# Nanobody design against a DUF2577 domain

The target was a bacterial DUF2577 domain-containing protein.

Target sequence: MSTGWRLNCGEASLLSDYGDLLGVIKRSALEAMEASQPVRIYYGSVIGTEPLRILVDQRLTLGAAQVVLTRNVTDYEVRVTKDDEDGTTDTDTVIVHNALKIGENVILCRQQGGQKFVVLERMVGI

Starting nanobody, numbered sequentially along the chain: QVQLQESGGGLVQAGGSLRLSCAASGNSISNDFVGWYRQAPGKEREFVAAINSDGDTYYADSVKGRFTISRDNAKNTVYLQMNSLKPEDTAVYYCASNFGRYWGQGTQVTVSS

Predicted complex (target, then binder):
């Protein structure tokens, strides 16, 4: 409400005041949403492994406490079963060596609230 | 959008040196994490070296002490100085920026024994 404008204000002036208010409301809503740190996709590169360090968004370095690793970016066991010629079944345990290495590029998902990042997968370039 | 172009590759004798350049256009890479990767025929692409926006550098163990990555922000270019080259360094060398989101087309390096 522009009390100083009521002397010469037309409907166009009132619309400008409403537009300014709507602009403030929109900016405030966007700032509140960003402050909640919503889920987002990030890209990063591994810059250390002992201890784990992942650089994201040019300047943010994540340590092991800030990440959740998926199985595909760790060393993990699988059971492998083979049938022998005589009909017996052999089952072995093998280690898949997929732990992150320096220089690997990864996709990450930021948890709502921004406390943790899930490492979804390593990226393959061209 | 950024476009990356590698240059400086070629044929060199073992023990020789080459300097690769990665020139960026369309946008600045001065705040980007920029890396060099290489791929030999029949092998997976592997990490070689990288430099972050603060100037910190990272190297694969196989190239430490022989290769040096650097950046010239005024020229929007990243360099890889390769010394004491070995036949095992033969590969197509790629630069990548923005955590592997943008890639060049590669430059061939061939090291003969």
């Amino acid at each position: 409400m522009s009390t100083g404008w009521r002397l010469n204000c037309g409907e166009a002036s009132l619309l400008s005041d409403y537009g300014d208010l709507l602009g403030v409301i929109k900016r405030s809503a966007l700032e509140a949403m960003e402050a909640s740190q919503p889920v987002r996709i990030y890209y990063g590169s591994v810059i250390g492994t002992e201890p784990l360090r992942i650089l994201v968004d040019q300047r943010l370095t994540l340590g092991a406490a800030q990440v959740v690793l998926t199985r595909n970016v760790t060393d993990y066991e699988v059971r492998v079963t083979k049938d022998d010629e005589d009909g017996t079944t052999d089952t072995d345990t093998v280690i898949v060596h997929n732990a992150l290495k320096i220089g690997e590029n990864v996709i990450l998902c930021r948890q709502q609230g921004g406390q943790k990042f899930v490492v979804l997968e390593r990226m393959v370039g061209i | 959008q950024v476009q990356l172009q590698e240059s400086g590759g070629g044929l060199v004798q073992a023990g020789g040196s080459l300097r690769l350049s990665c020139a960026a256009s369309g946008n600045s890479i001065s705040n980007d994490f920029v890396g060099w990767y290489r791929q030999a025929p029949g092998k997976e692409r592997e990490f070689v070296a990288a430099i972050n926006s603060d100037g910190d550098t990272y190297y694969a163990d196989s190239v430490k002490g022989r290769f040096t990555i650097s950046r010239d922000n005024a020229k929007n270019t990243v360099y890889l100085q390769m010394n004491s080259l070995k036949p095992e360094d033969t590969a197509v060398y790629y630069c990548a920026s923005n955590f592997g989101r943008y890639w060049g087309q590669g430059t061939q390096v061939t090291v003969s024994s």

All structures and outcomes described here were computed with a structural model and remain unverified by experiment.

## Positions in CDR2 and CDR3

The first mutant combined N52F and Y58V in the binder's CDR2, and it ranked far worse than the starting design, which remained the running best. Binder N52 had only grazed target L55, while binder Y58 had rested against target I47. The mutant could not be placed reliably on the target, so its own contacts were unknown. A large ring at position 52 may have crowded the interface, or valine may have been too short to reach target I47.

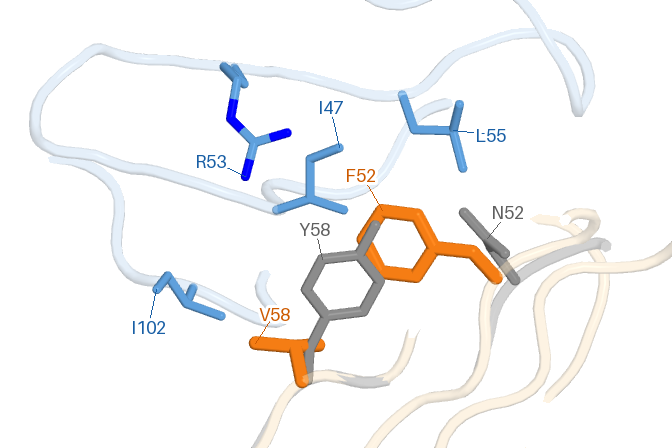
N52F and Y58V are overlaid on the earlier design's pose near target I47, R53, L55 and I102, with old side chains in gray, new ones in orange and target residues in blue. Only one of the repeated predictions is pictured each time, with dashes for its possible hydrogen bonds; the text follows the consensus of the predictions, so the two can differ.

Replacing two neighbours in CDR3, F99L and G100P, was predicted to destabilize the complex greatly. Binder F99 had lain across two stretches of the target, Y43 to S45 and L55 to Q58, whereas binder G100 had just brushed target N105. No dependable binding mode emerged for the mutant. Leucine lacks the flat face of an aromatic ring, and proline restricts a backbone that glycine leaves flexible, so either change could have disturbed the fit of the loop.

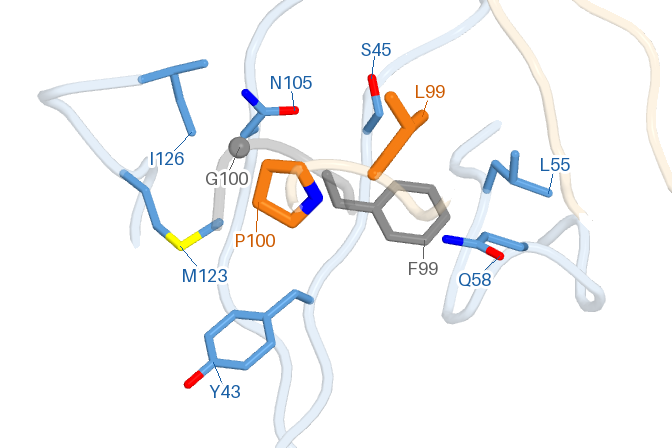
F99L and G100P are shown with target Y43, S45, L55, Q58, N105, M123 and I126.

The pair Y58R and G100R was expected to reduce affinity sharply. It placed long, positively charged side chains where the binder had offered a ring to target I47 and no side chain at all near target N105. The mutant's position on the target was uncertain. Arginine is a less natural partner than tyrosine for an isoleucine, and there may have been little room for it at position 100.

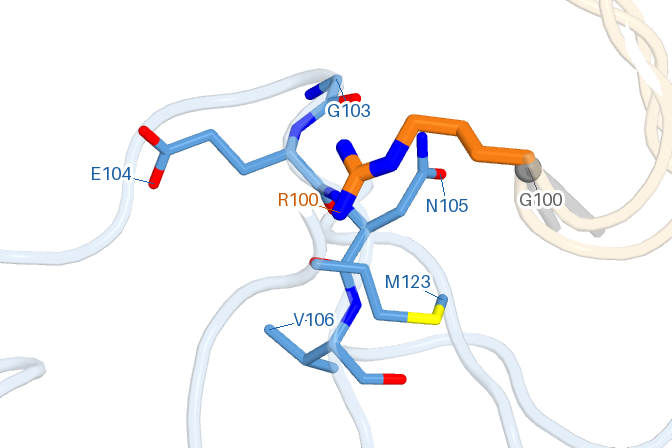
G100R is superimposed on the earlier design's pose beside target G103, E104, N105, V106 and M123.

With Y58F in CDR2 and F99Y in CDR3, the binder was predicted to bind much more weakly. These replacements merely removed a hydroxyl from the ring beside target I47 and added one to the ring lying over target G44, S45 and L55. Even so, the model found no convincing arrangement of the two proteins. An extra hydroxyl can be costly in a snug site, but the contacts did not reveal which change mattered.

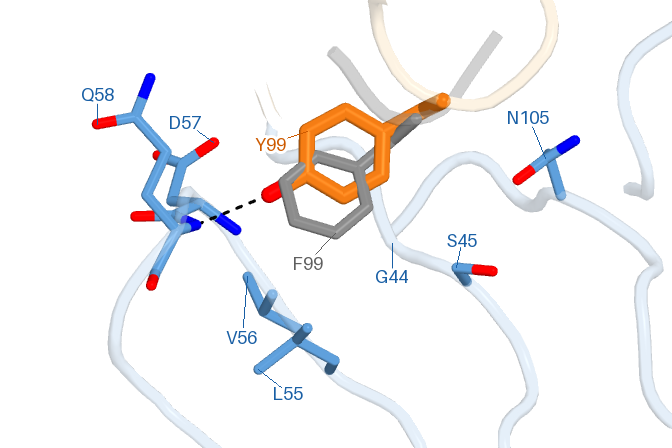
F99Y is shown among target G44, S45, L55, V56, D57, Q58 and N105.

## CDR1 and its neighbouring loops

A mutant carrying F33Y in CDR1 and Y58R in CDR2 ranked far below the running best. Binder F33 had nestled against target S45, I47 and L55 and formed a backbone hydrogen bond with target Q58. Both replaced rings had therefore touched target I47, and the mutant had no trustworthy pose. Because Y58R had already appeared in another poorly ranked mutant, this result said little about tyrosine at position 33 by itself.

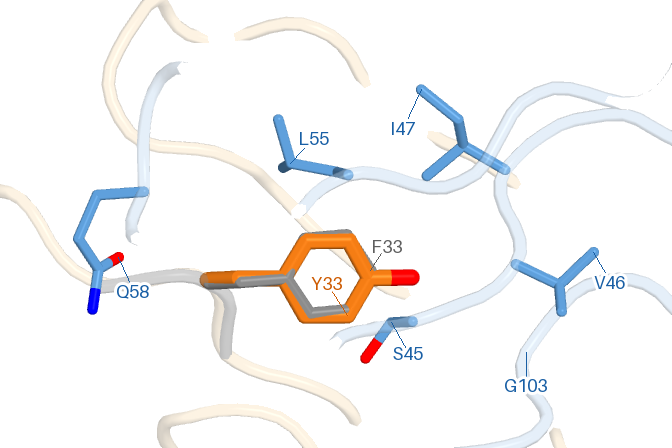
F33Y is overlaid on the earlier design's pose near target S45, V46, I47, L55, Q58 and G103.

Together, the CDR3 replacements G100I and R101W were expected to lower affinity substantially. Binder G100 had sat at the margin of target N105, and binder R101 had leaned on target Y43. Larger hydrophobic groups can bury more surface, but only if space is available, and here no reliable complex was obtained. The added bulk may have prevented CDR3 from lying close to the target.

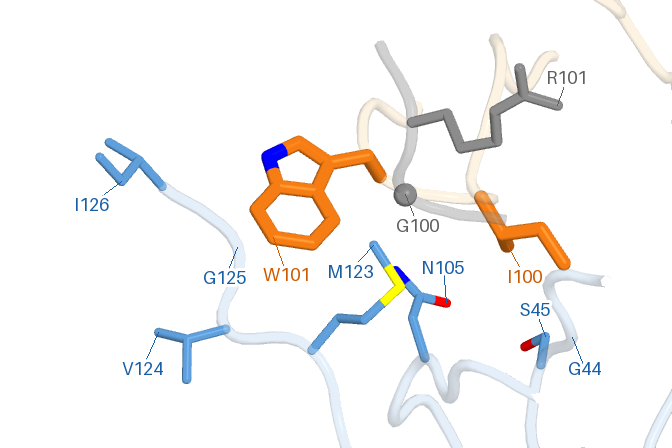
G100I and R101W are shown with target G44, S45, N105, M123, V124, G125 and I126.

Introducing F33I in CDR1 and N98Q in CDR3 was predicted to destabilize the complex severely. Binder N98 had made only glancing contact with target Q58, and glutamine preserved its amide. The change at position 33 was more drastic, putting a branched chain in place of the ring over target S45, I47 and L55. Loss of that ring was a plausible cause, although the mutant gave no credible pose in which to check it.

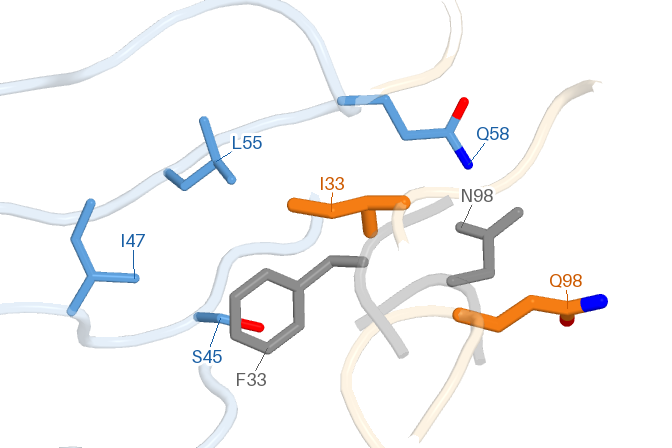
F33I and N98Q are shown beside target S45, I47, L55 and Q58.

The double replacement F33G and N52G also ranked far worse. It stripped away both binder side chains next to target L55, one of which had also covered target S45 and I47. The model could not settle on a placement for this mutant. Glycine presumably left the hydrophobic patch uncovered and may have loosened both loops.

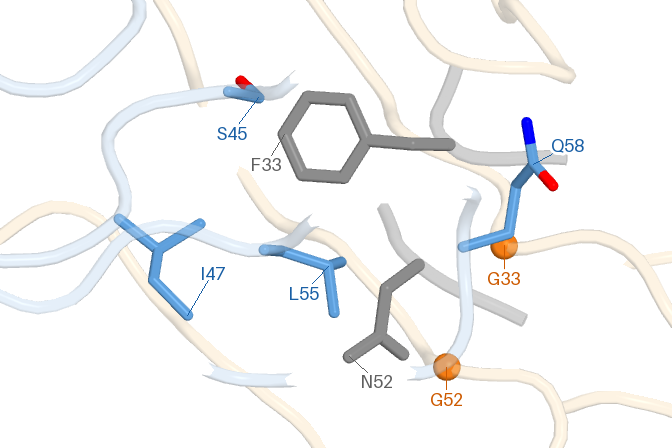
F33G and N52G are shown facing target S45, I47, L55 and Q58.

## Around binder positions 58 and 99

The combination of Y58F and F99I was predicted to bind far more weakly than the running best. A ring remained available for target I47, but the ring that had spanned target Y43 to S45 and L55 to Q58 became a branched aliphatic group. The resulting pose was too uncertain to interpret. Isoleucine may have fitted that surface poorly, though an effect of the missing hydroxyl at binder position 58 could not be excluded.

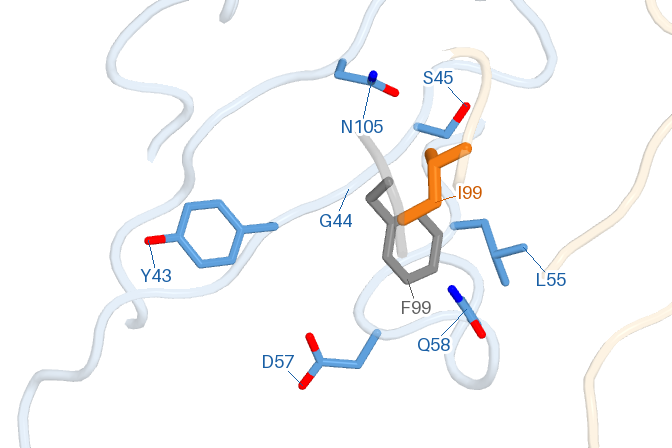
F99I is shown among target Y43, G44, S45, L55, D57, Q58 and N105.

A large loss of affinity was expected when F99Y was paired with R101L. Both original binder residues had touched target Y43, and the mutant could not be positioned with any assurance. Tyrosine at position 99 had now ranked poorly with two different partners, suggesting that the site disfavoured a longer ring. Leucine also removed the reach and charge of binder R101, which may have contributed.

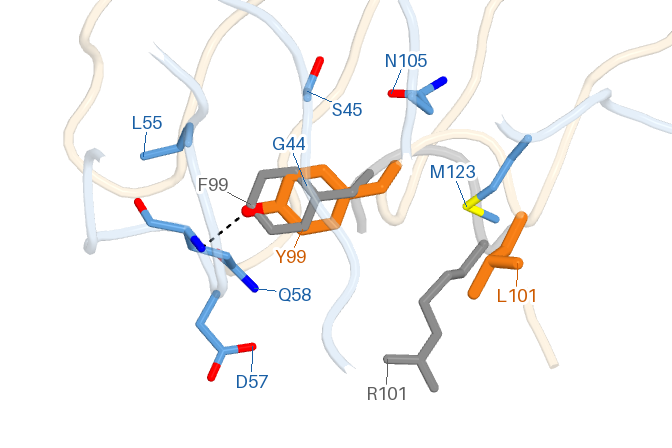
F99Y and R101L are shown with target G44, S45, L55, D57, Q58, N105 and M123.

The CDR2 mutant with N52P and Y58L ranked much worse than the running best. The original residues had met target L55 lightly and target I47 more fully, but no dependable contacts could be assigned to their replacements. Proline may have distorted the loop. Leucine, although hydrophobic, may not have reproduced the way the tyrosine ring lay against the target.

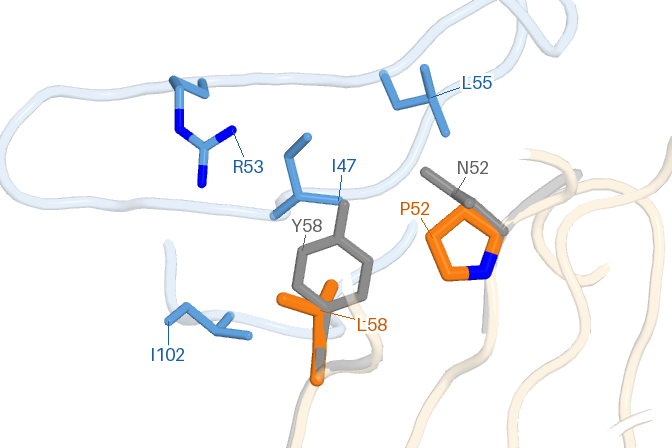
N52P and Y58L are superimposed on the earlier design's pose near target I47, R53, L55 and I102.

For F99K with R101S, the prediction was a strongly destabilized complex. Lysine put a flexible, charged chain in place of the ring at the centre of the CDR3 contact, and serine was probably too short to reach target Y43 as arginine had. Target D57 lay nearby as a possible partner for lysine, yet no well-defined binding mode appeared.

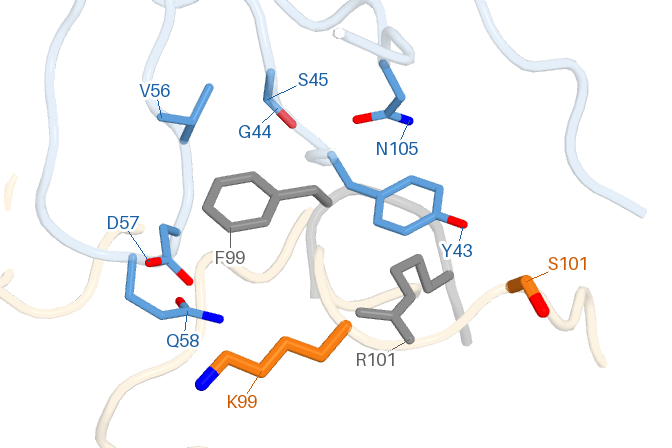
F99K and R101S are overlaid on the earlier design's pose beside target Y43, G44, S45, V56, D57, Q58 and N105.

The mutant with D32N in CDR1 and F99H in CDR3 was expected to enhance affinity, and it became the running best. Binder H99 kept much of the former packing, against target Y43, G44, L55 and D57. It also formed hydrogen bonds with the backbone of target S45 and D57 and with the S45 side chain. Histidine is flat like phenylalanine but smaller, and its ring nitrogens could evidently engage polar groups that phenylalanine could only cover.

At binder position 32, the faint contact of aspartate with target Q58 gave way to no persistent contact. Binder S53 gained a hydrogen bond to the backbone of target Q58, while binder F33 lost its bond to that residue. The histidine contacts offered a likely explanation for the gain, but the two replacements were not tested separately.

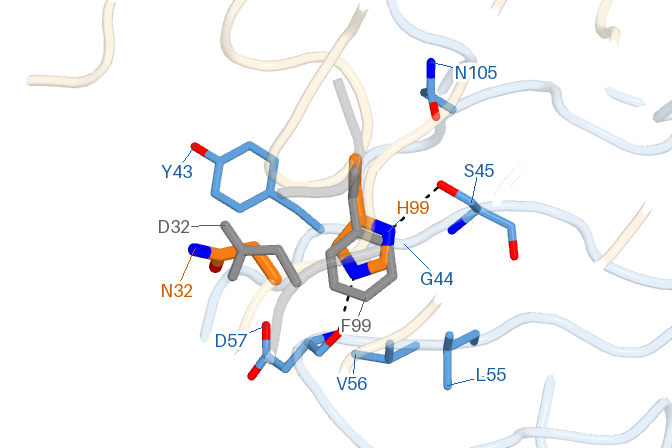
F99H and D32N are shown with target Y43, G44, S45, L55, V56, D57 and N105.

## Near target L55, Q58 and R59

Adding N31D in CDR1 and S53A in CDR2 gave a mutant that ranked better than the running best, and both replacements were carried forward. Binder N31 had skimmed target Q58, whereas D31 settled against it. Binder A53 gave up the serine's hydrogen bond to the backbone of target Q58 and only brushed target Q58 and R59. That bond was apparently dispensable. A negative charge near target R59 may also have helped, although no salt bridge from D31 was seen at this stage.

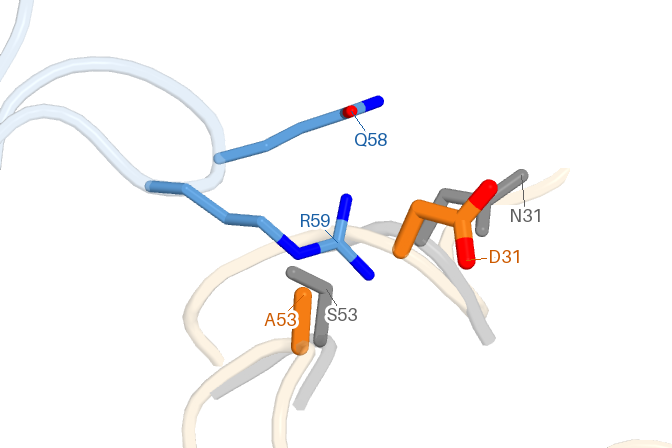
N31D and S53A are shown next to target Q58 and R59.

With F33Y and N52T added, the binder was predicted to bind more tightly, and this mutant took over as the running best. Binder Y33 still lay against target S45 and L55 but no longer against I47. Binder T52 made fuller contact with target L55 than asparagine had, plausibly through its methyl group. Elsewhere, binder D31 gained a salt bridge with target R59.

F33Y had earlier ranked far worse alongside Y58R. Its different fate here, with binder Y58 intact and several other positions changed, showed why one replacement cannot be judged from a double mutant.

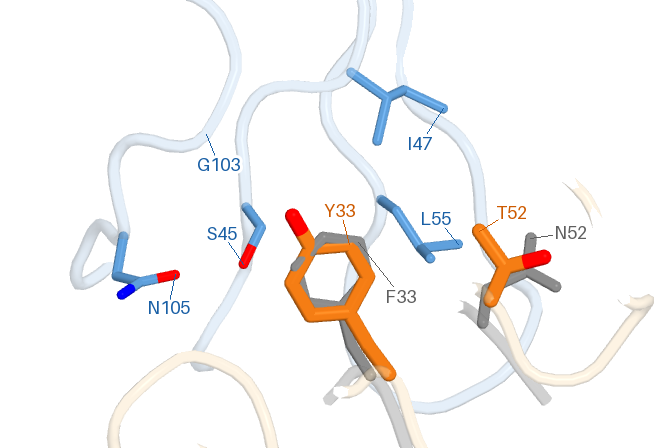
F33Y and N52T are shown with target S45, I47, L55, G103 and N105.

The replacements N32R in CDR1 and D54E in CDR2 left the predicted affinity about the same, and neither was kept. In the running best, binder N32 lightly touched target Q58 and binder D54 formed a salt bridge with target R59. Arginine made fuller contact with Q58, but glutamate, despite retaining the negative charge, lost the salt bridge and scarcely met R59. The gain and the loss may have cancelled.

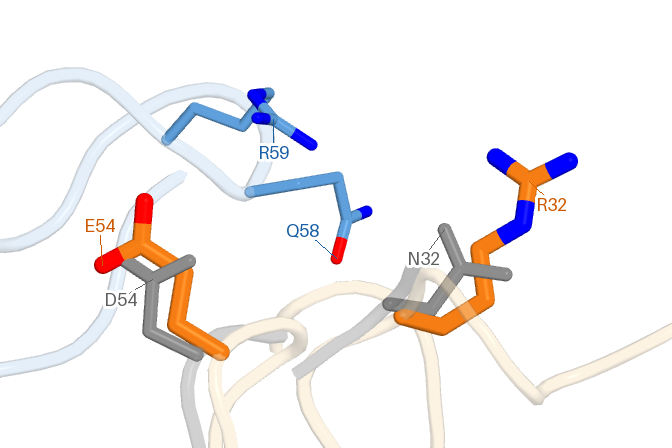
N32R and D54E are shown beside target Q58 and R59.

## What the target wants from a binder

The best design overall carried N31D, D32N, F33Y, N52T, S53A and F99H. It ranked far better than the starting design, and its interface was predicted with moderate confidence.

Final sequence: QVQLQESGGGLVQAGGSLRLSCAASGNSISDNYVGWYRQAPGKEREFVAAITADGDTYYADSVKGRFTISRDNAKNTVYLQMNSLKPEDTAVYYCASNHGRYWGQGTQVTVSS

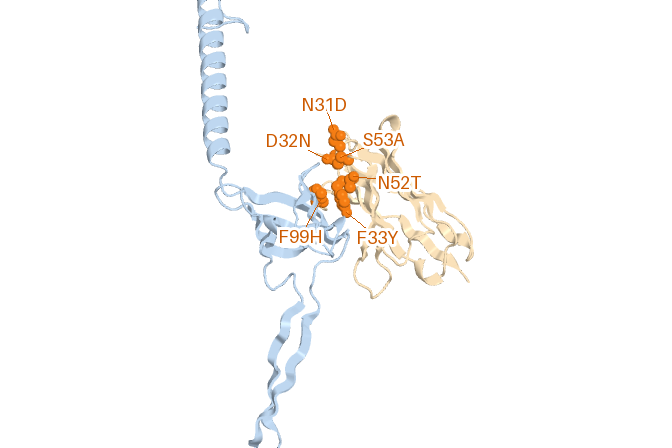
The whole final complex is shown with the target in pale blue, the binder in pale orange and the side chains that differ from the start as orange spheres.

The predictions favoured a compact, polar ring at binder position 99, where histidine combined packing with hydrogen bonds to target S45 and D57. They favoured an aromatic residue at binder position 33, over target S45 and L55, and a small side chain such as threonine at position 52, also against L55. Aspartates at binder positions 31 and 54 suited the positive charge of target R59.

Several unchanged binder residues completed the modelled interface. Y58 rested on target I47, and R101 on target Y43. In the framework, which was never varied, Y37 formed hydrogen bonds with target N105 and the backbone of target G103, F47 lay against target I102 and G103, and W103 met target I126.

The predictions argued against leucine, isoleucine, lysine or tyrosine at binder position 99, isoleucine or glycine at 33, and phenylalanine, glycine or proline at 52. Every mutant that altered binder Y58, G100 or R101 also ranked far worse. Since all replacements were made in pairs, these cautions applied to combinations and did not establish the cost of any single change.